# Reshaping a nanobody against an SmpA/OmlA domain protein

The surface covered by this nanobody was mostly helical, a mix of polar and aromatic side chains bordered by strands. It belonged to a lipoprotein SmpA/OmlA domain-containing protein from Ignavibacteria, and the sequence used may be just one domain. All structures and binding effects here were computed rather than measured, so they could be mistaken.

Target sequence: MKKKFLFITLTLAILTSSGCYTVNTLKDQLQNWMGRTETELIHSWGAPSRDYPDGKGGKILIYNEKDYDGSTRIIQMYINKESKIYYFQVRWE

Starting nanobody: EVQLVESGGGLVQTGDSLRLSCAASGSISSLSIMAWFRQAPGKQRELVARVKFGDRTDYADFAKVRFTISRDTAKQTVYLQMSSLRPEDTAVYYCAVYSGPRPYWGQGTQVTVSS

Residues are numbered sequentially along each chain, with no antibody numbering scheme. At the start, the binder's CDR1 and CDR2 loops lay along the target's helical stretch from Thr25 to Trp33, while CDR3 reached across to Trp45 and the strands. Each trial altered the template, meaning the best design up to that point.

## Trial 1: leucine in place of Gly100

The binder's Gly100, in CDR3, only brushed target Leu26, Gln29 and Trp45. The leucine variant was predicted to bind far more weakly than the template and was dropped. It could not be placed reliably on the target. Glycine needs little room and allows unusual backbone angles, and leucine may have removed either advantage.

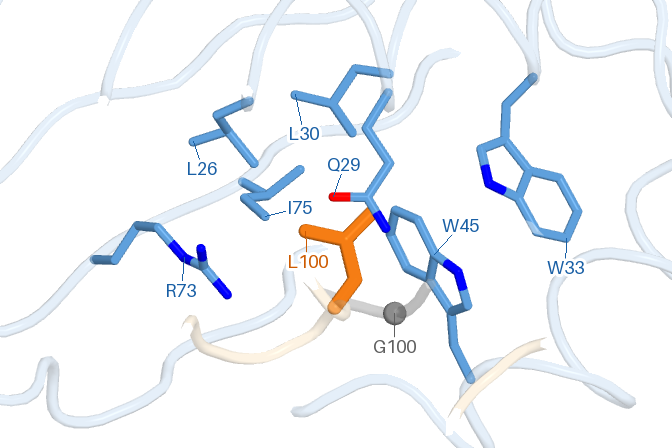
Leucine in place of Gly100 near target Leu26, Gln29 and Trp45, with the old side chain gray, the new one orange and target residues blue. In every panel, a dashed line is a polar contact in that particular model; the text goes by what most predictions agree on, which may be fewer bonds.

## Trial 2: threonine in place of Ser29, histidine in place of Arg102

The binder's Ser29, in CDR1, grazed target Trp33 and Ser44, while Arg102 in CDR3 rested against target Glu65. On this prediction, the pair made binding much weaker, and it was discarded. No dependable complex emerged. Losing a positive charge beside a glutamate could have hurt, but neither substitution was tested alone.

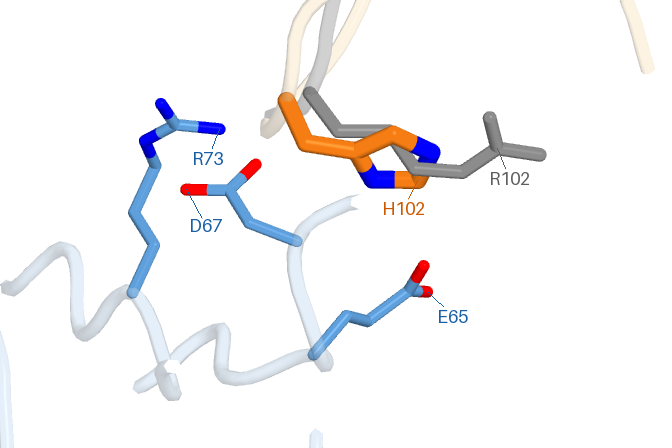
Histidine in place of Arg102, with target Glu65, Asp67 and Arg73.

## Trial 3: glycine in place of Arg50

The binder's Arg50, in CDR2, hydrogen-bonded to target Thr25. When glycine was introduced, predicted binding fell sharply, so arginine stayed. The variant's position was uncertain. Glycine has no side chain to reach the helix, so the change probably removed a polar anchor.

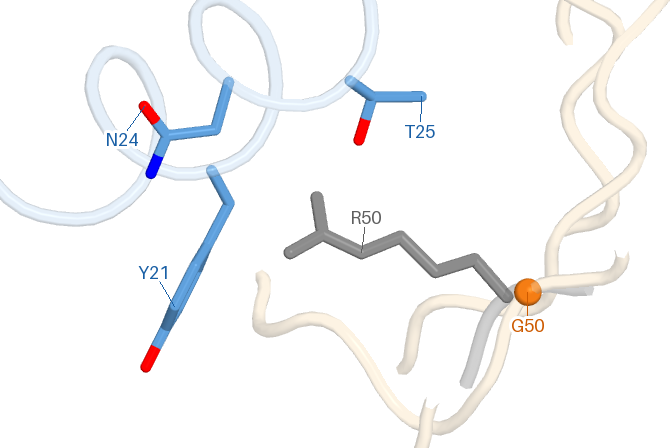
Glycine in place of Arg50, with target Tyr21, Asn24 and Thr25.

## Trial 4: tryptophan in place of Leu31, valine in place of Pro101

The binder's Leu31, in CDR1, nestled against target Asn32, Trp33 and Arg36, with a backbone hydrogen bond to Asn32. Pro101 in CDR3 met target Trp45, Tyr63 and Glu65, and its backbone bonded to Arg73. With both substitutions, the modelled binder fell far short of the template, and neither was kept. No trustworthy arrangement was found. Tryptophan's bulk or the loss of proline's rigidity might each have been responsible.

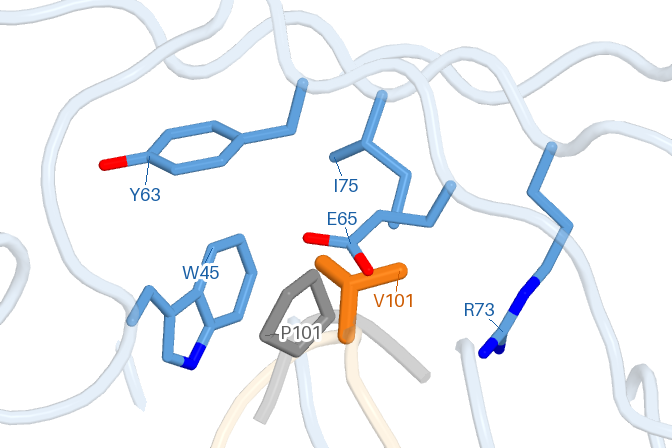
Valine in place of Pro101, with target Trp45, Tyr63, Glu65 and Arg73.

## Trial 5: proline in place of Ser99, tyrosine in place of Pro103

In the binder's CDR3, the Ser99 backbone hydrogen-bonded to target Gln29 and Trp45, and Pro103 lightly touched target Arg73. The bottom line was much poorer predicted binding, so the template stood. The complex was left undefined. Adding one proline and removing another could have reshaped the loop, though their effects could not be separated.

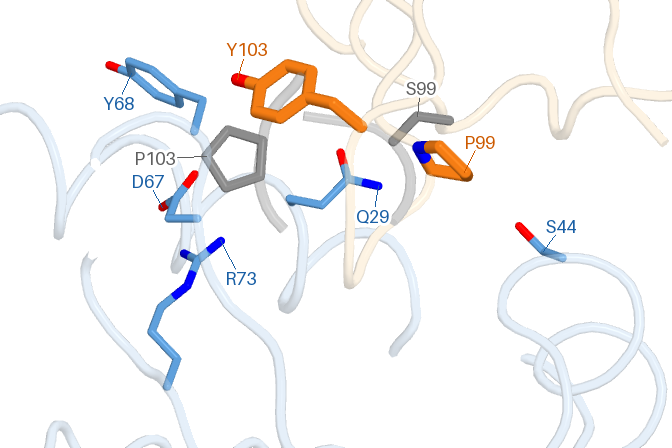
Proline in place of Ser99 and tyrosine in place of Pro103, with target Gln29, Ser44, Tyr68 and Arg73.

## Trial 6: leucine in place of Phe53

The binder's Phe53, in CDR2, leaned on target Asn32. The leucine variant's computed binding was far stronger than the template's, and it became the new template. Leucine touched the same asparagine, so the contacts did not explain the gain. Perhaps a smaller, more flexible side chain settled against this polar spot more easily than a flat ring.

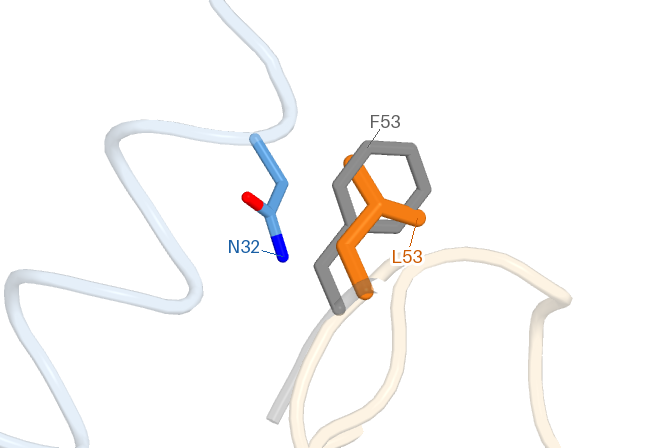
Leucine in place of Phe53, beside target Asn32.

## Trial 7: valine in place of Leu31, methionine in place of Leu53

Both binder leucines touched target Asn32, and Leu31 also reached Trp33 and Arg36. By this prediction, the substitutions weakened binding, and both leucines were retained. The new residues kept the same partners. Binder Ser30 gained a hydrogen bond to target Arg36, and the backbone bond to target Gln29 moved from binder Ser99 to Gly100. These shifts did not account for the loss, and either side chain may simply have fitted less snugly.

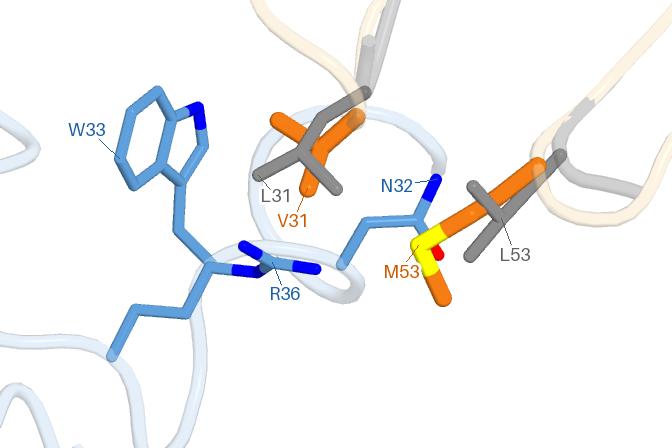
Valine in place of Leu31 and methionine in place of Leu53, with target Asn32, Trp33 and Arg36.

## Trial 8: lysine in place of Pro101

The binder's Pro101 sat against target Trp45, Tyr63 and Glu65, bonding to Arg73 through its backbone. Introducing lysine greatly weakened predicted binding, so proline remained. The variant had no reliable placement. Any attraction to Glu65 apparently failed to replace a compact ring that stiffened the loop and suited its aromatic neighbors.

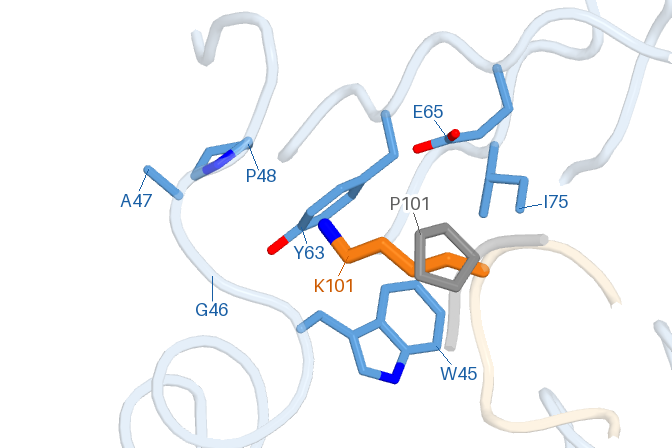
Lysine in place of Pro101, laid onto the earlier design's pose, with target Trp45, Tyr63 and Glu65.

## Trial 9: serine in place of Leu31, proline in place of Gly100

The binder's Leu31 covered target Asn32, Trp33 and Arg36, while Gly100 skimmed target Leu26, Gln29 and Trp45. With this pair in place, the binder was expected to underperform the template badly and was set aside. How it would sit was unclear. Serine offers little nonpolar surface and proline restricts the backbone, so either could have contributed.

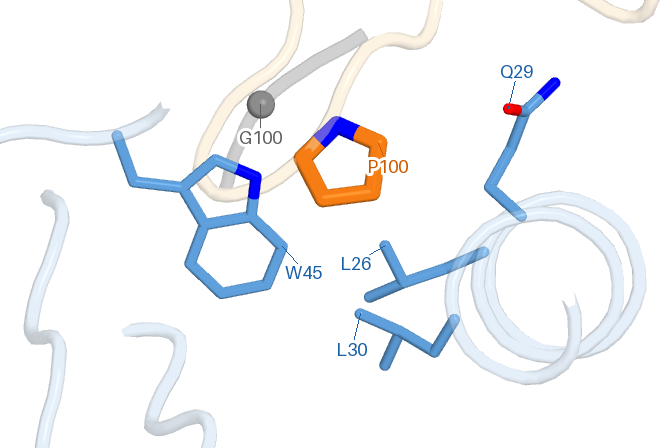
Proline in place of Gly100, with target Leu26, Gln29, Leu30 and Trp45.

## Trial 10: tyrosine in place of Ser29, threonine in place of Tyr98

The binder's Ser29 made glancing contact with target Trp33 and Ser44. Tyr98, in CDR3, lay along target Thr22, Thr25, Leu26 and Gln29. The computed verdict was far poorer binding, and the pair was rejected. No credible complex formed in the model. Threonine was probably too small to span those helical turns, although the new tyrosine may also have interfered.

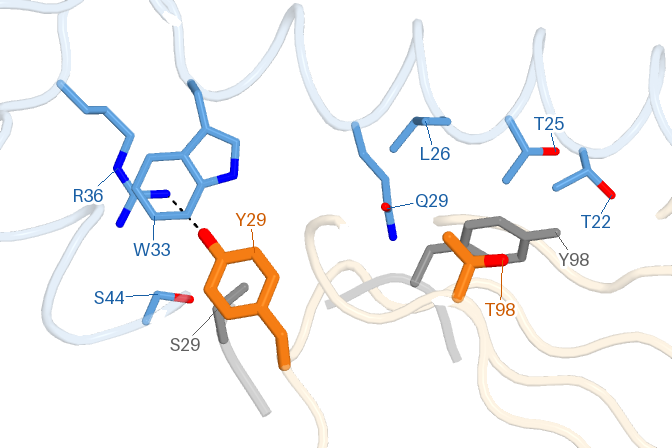
Threonine in place of Tyr98 and tyrosine in place of Ser29, with target Thr22, Thr25, Leu26, Gln29 and Trp33.

## Trial 11: arginine in place of Tyr98

This trial changed only the binder's Tyr98, whose ring covered target Thr22, Thr25, Leu26 and Gln29. The arginine variant was predicted to bind much more weakly than the template and went no further. Its placement was unresolved. A flexible, charged side chain was likely a poor match for an uncharged patch that included a leucine.

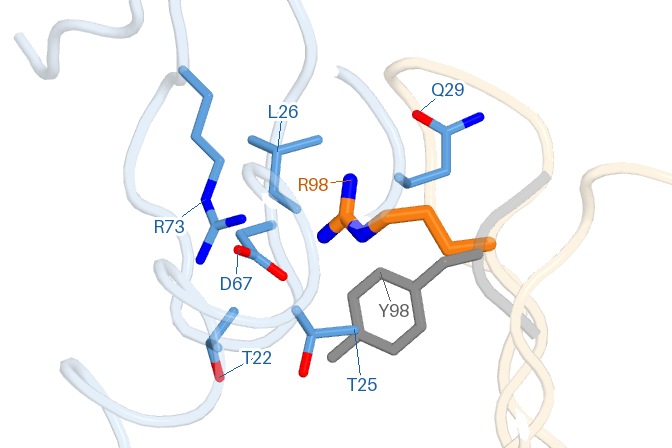
Arginine in place of Tyr98, with target Thr22, Thr25, Leu26 and Gln29.

## Trial 12: lysine in place of Ser99

The binder's Ser99 engaged target Gln29 and Trp45 through its backbone. On this prediction, lysine made binding weaker, so serine was kept. Both hydrogen bonds survived, leaving no obvious cause among the contacts. The longer side chain found no new partner and may have been harder to accommodate.

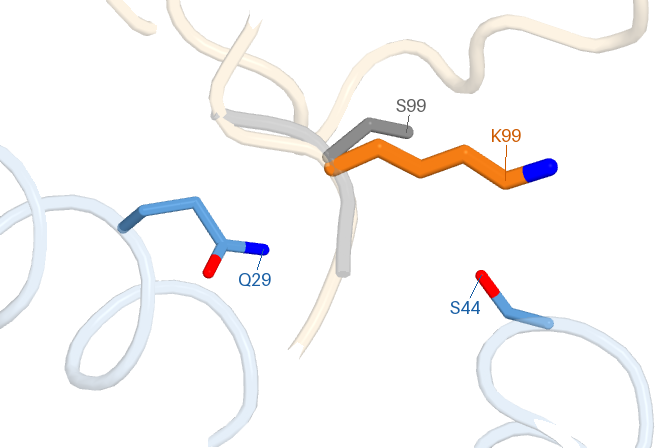
Lysine in place of Ser99, with target Gln29 and Ser44.

## Trial 13: phenylalanine in place of Tyr98

The binder's Tyr98 carried a hydroxyl on the ring that met target Thr22, Thr25, Leu26 and Gln29. When phenylalanine was introduced, predicted binding improved, and the variant became the template, carrying Leu53 with it. The ring kept all its partners. The hydroxyl had shown no hydrogen bond to the target, so removing it may have spared the cost of burying an unpaired polar group.

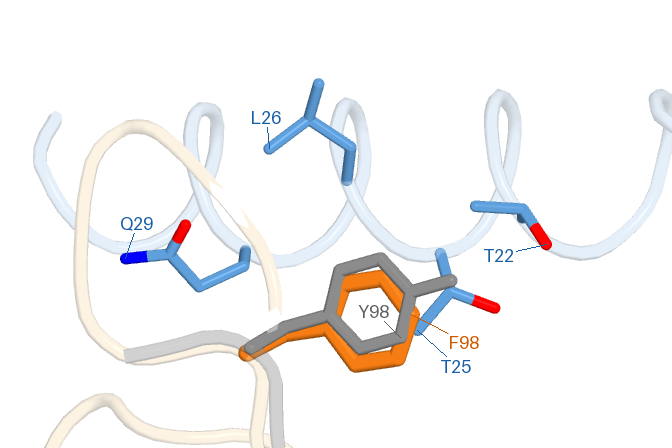
Phenylalanine in place of Tyr98, with target Thr22, Thr25, Leu26 and Gln29.

## Trial 14: leucine in place of Ser99

The binder's Ser99 still made its backbone hydrogen bonds to target Gln29 and Trp45. With leucine there, the modelled binder trailed the template by a wide margin and was dropped. The bonds again persisted, so they did not explain the result. Together with lysine, this suggested that the position tolerated larger side chains poorly.

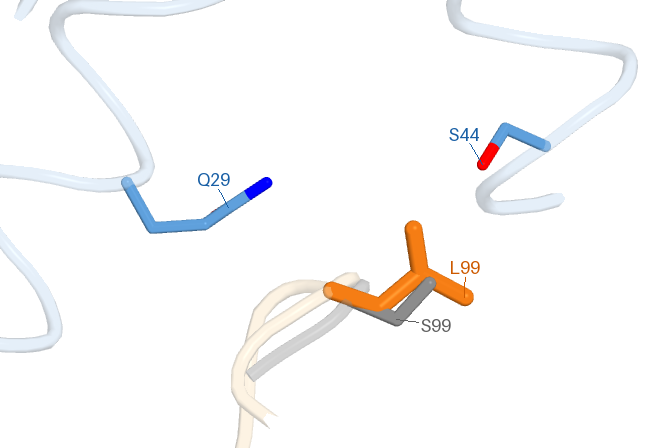
Leucine in place of Ser99, with target Gln29 and Ser44.

## Trial 15: glycine in place of Ser99, threonine in place of Gly100

The binder's Ser99 bonded to target Gln29 and Trp45, and Gly100 lightly contacted those residues and Leu26. The upshot was much poorer predicted binding, leaving the template unchanged. The model could not settle on a complex. Threonine may have crowded position 100, or the relocated glycine may have loosened the loop.

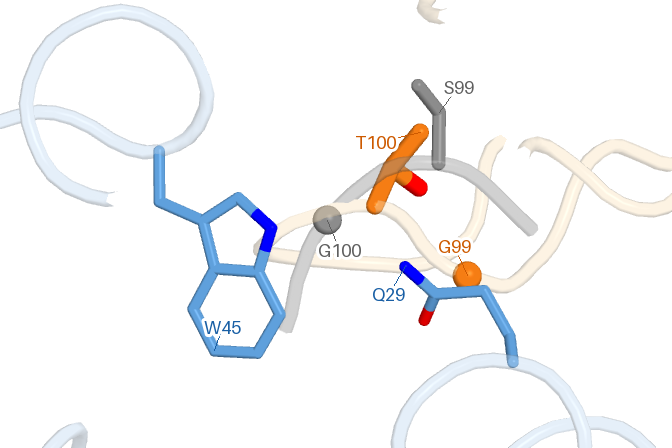
Glycine in place of Ser99 and threonine in place of Gly100, laid onto the earlier design's pose, with target Gln29 and Trp45.

## Trial 16: glycine in place of Leu31

The binder's Leu31 combined a backbone bond to target Asn32 with close contact against Asn32, Trp33 and Arg36. The glycine variant's expected binding was far weaker than the template's, so leucine stayed. The hydrogen bond remained, but the packing vanished. That pointed to the nonpolar side chain as a major part of this position's contribution.

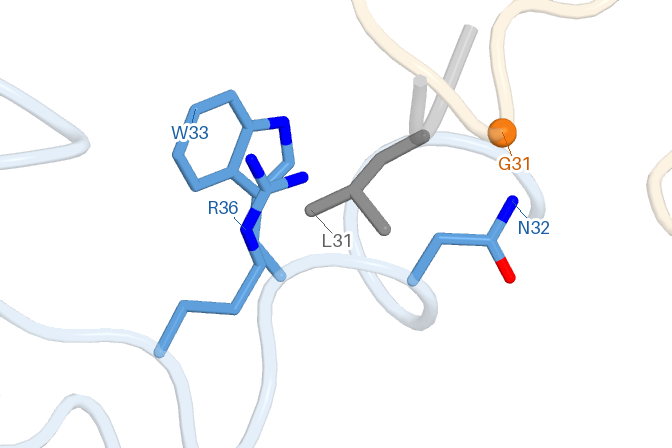
Glycine in place of Leu31, with target Asn32, Trp33 and Arg36.

## Trial 17: leucine in place of Phe98

The binder's Phe98 spanned target Thr22, Thr25, Leu26 and Gln29. According to the prediction, leucine made binding far weaker, and phenylalanine was retained. The variant could not be positioned with any certainty. Being nonpolar was apparently not enough, and the patch seemed to need a broad, flat ring.

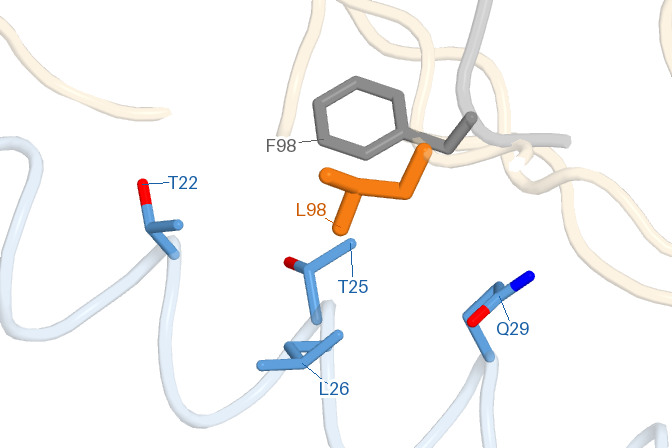
Leucine in place of Phe98, with target Thr22, Thr25, Leu26 and Gln29.

## Trial 18: threonine in place of Ile33, isoleucine in place of Pro103

The binder's Ile33, in CDR1, touched target Thr25, Asp28 and Gln29, while Pro103 just grazed target Thr22 and Arg73. Introducing both substitutions improved predicted binding, and both were carried forward.

Thr33 touched only Gln29, and Ile103 pressed against target Leu26 and Arg73. Elsewhere, binder Phe37 met target Thr22, binder Arg45 met target Tyr68, and binder Arg50 gained a hydrogen bond to target Asn24. Binder Ser99 lost its backbone bonds. Threonine may have suited its polar surroundings while isoleucine added nonpolar contact, but neither could be credited alone.

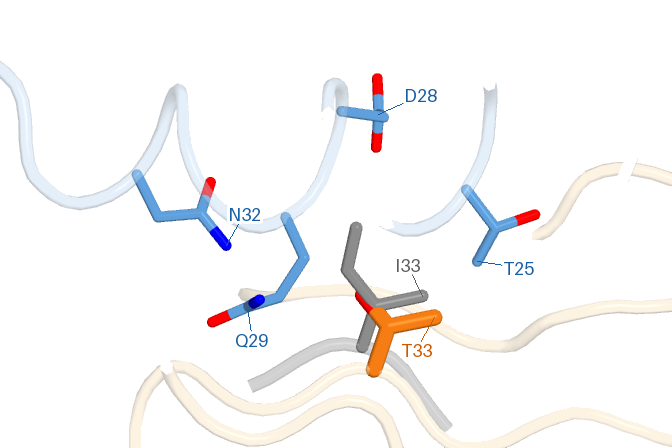
Threonine in place of Ile33, with target Thr25, Asp28, Gln29 and Asn32.

## The resulting design

The best design combined Thr33, Leu53, Phe98 and Ile103. It was predicted to bind far more strongly than the starting nanobody, with a confidently modelled interface.

Final nanobody: EVQLVESGGGLVQTGDSLRLSCAASGSISSLSTMAWFRQAPGKQRELVARVKLGDRTDYADFAKVRFTISRDTAKQTVYLQMSSLRPEDTAVYYCAVFSGPRIYWGQGTQVTVSS

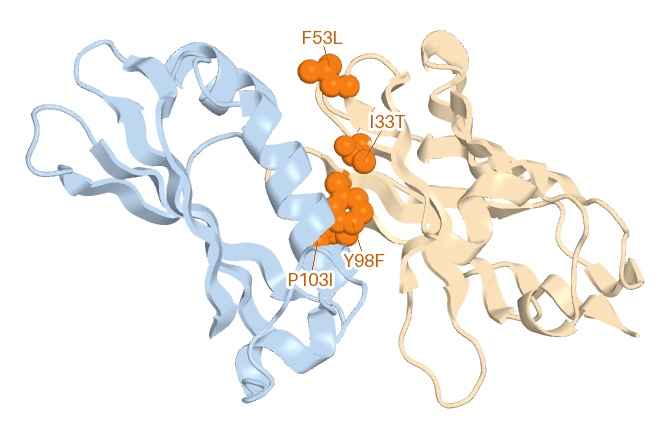
The whole final complex, with the target pale blue, the binder pale orange and side chains that differ from the start as orange spheres.

## What this target wanted from a binder

Along the target's helical face, the predictions favored an aromatic ring at binder position 98, preferably phenylalanine, over Thr22, Thr25, Leu26 and Gln29. They favored leucine at 31 against Asn32, Trp33 and Arg36, leucine at 53 beside Asn32, and arginine at 50 to hydrogen-bond with Asn24 and Thr25. Threonine at 33 and isoleucine at 103 were supported only as a pair.

In CDR3, they favored a small serine at 99, glycine at 100 and proline at 101, the last against target Trp45 and Tyr63. Binder Arg102 formed a salt bridge with target Glu65 in the final model, though it was never changed alone. Untested framework residues completed the interface, with binder Phe37, Glu46 and Leu47 against target Tyr21, and binder Arg45 and Trp105 against target Tyr68.

The predictions argued against adding bulk at 99 or 100, putting lysine at 101, giving up the ring at 98, or stripping the side chains from 31 and 50.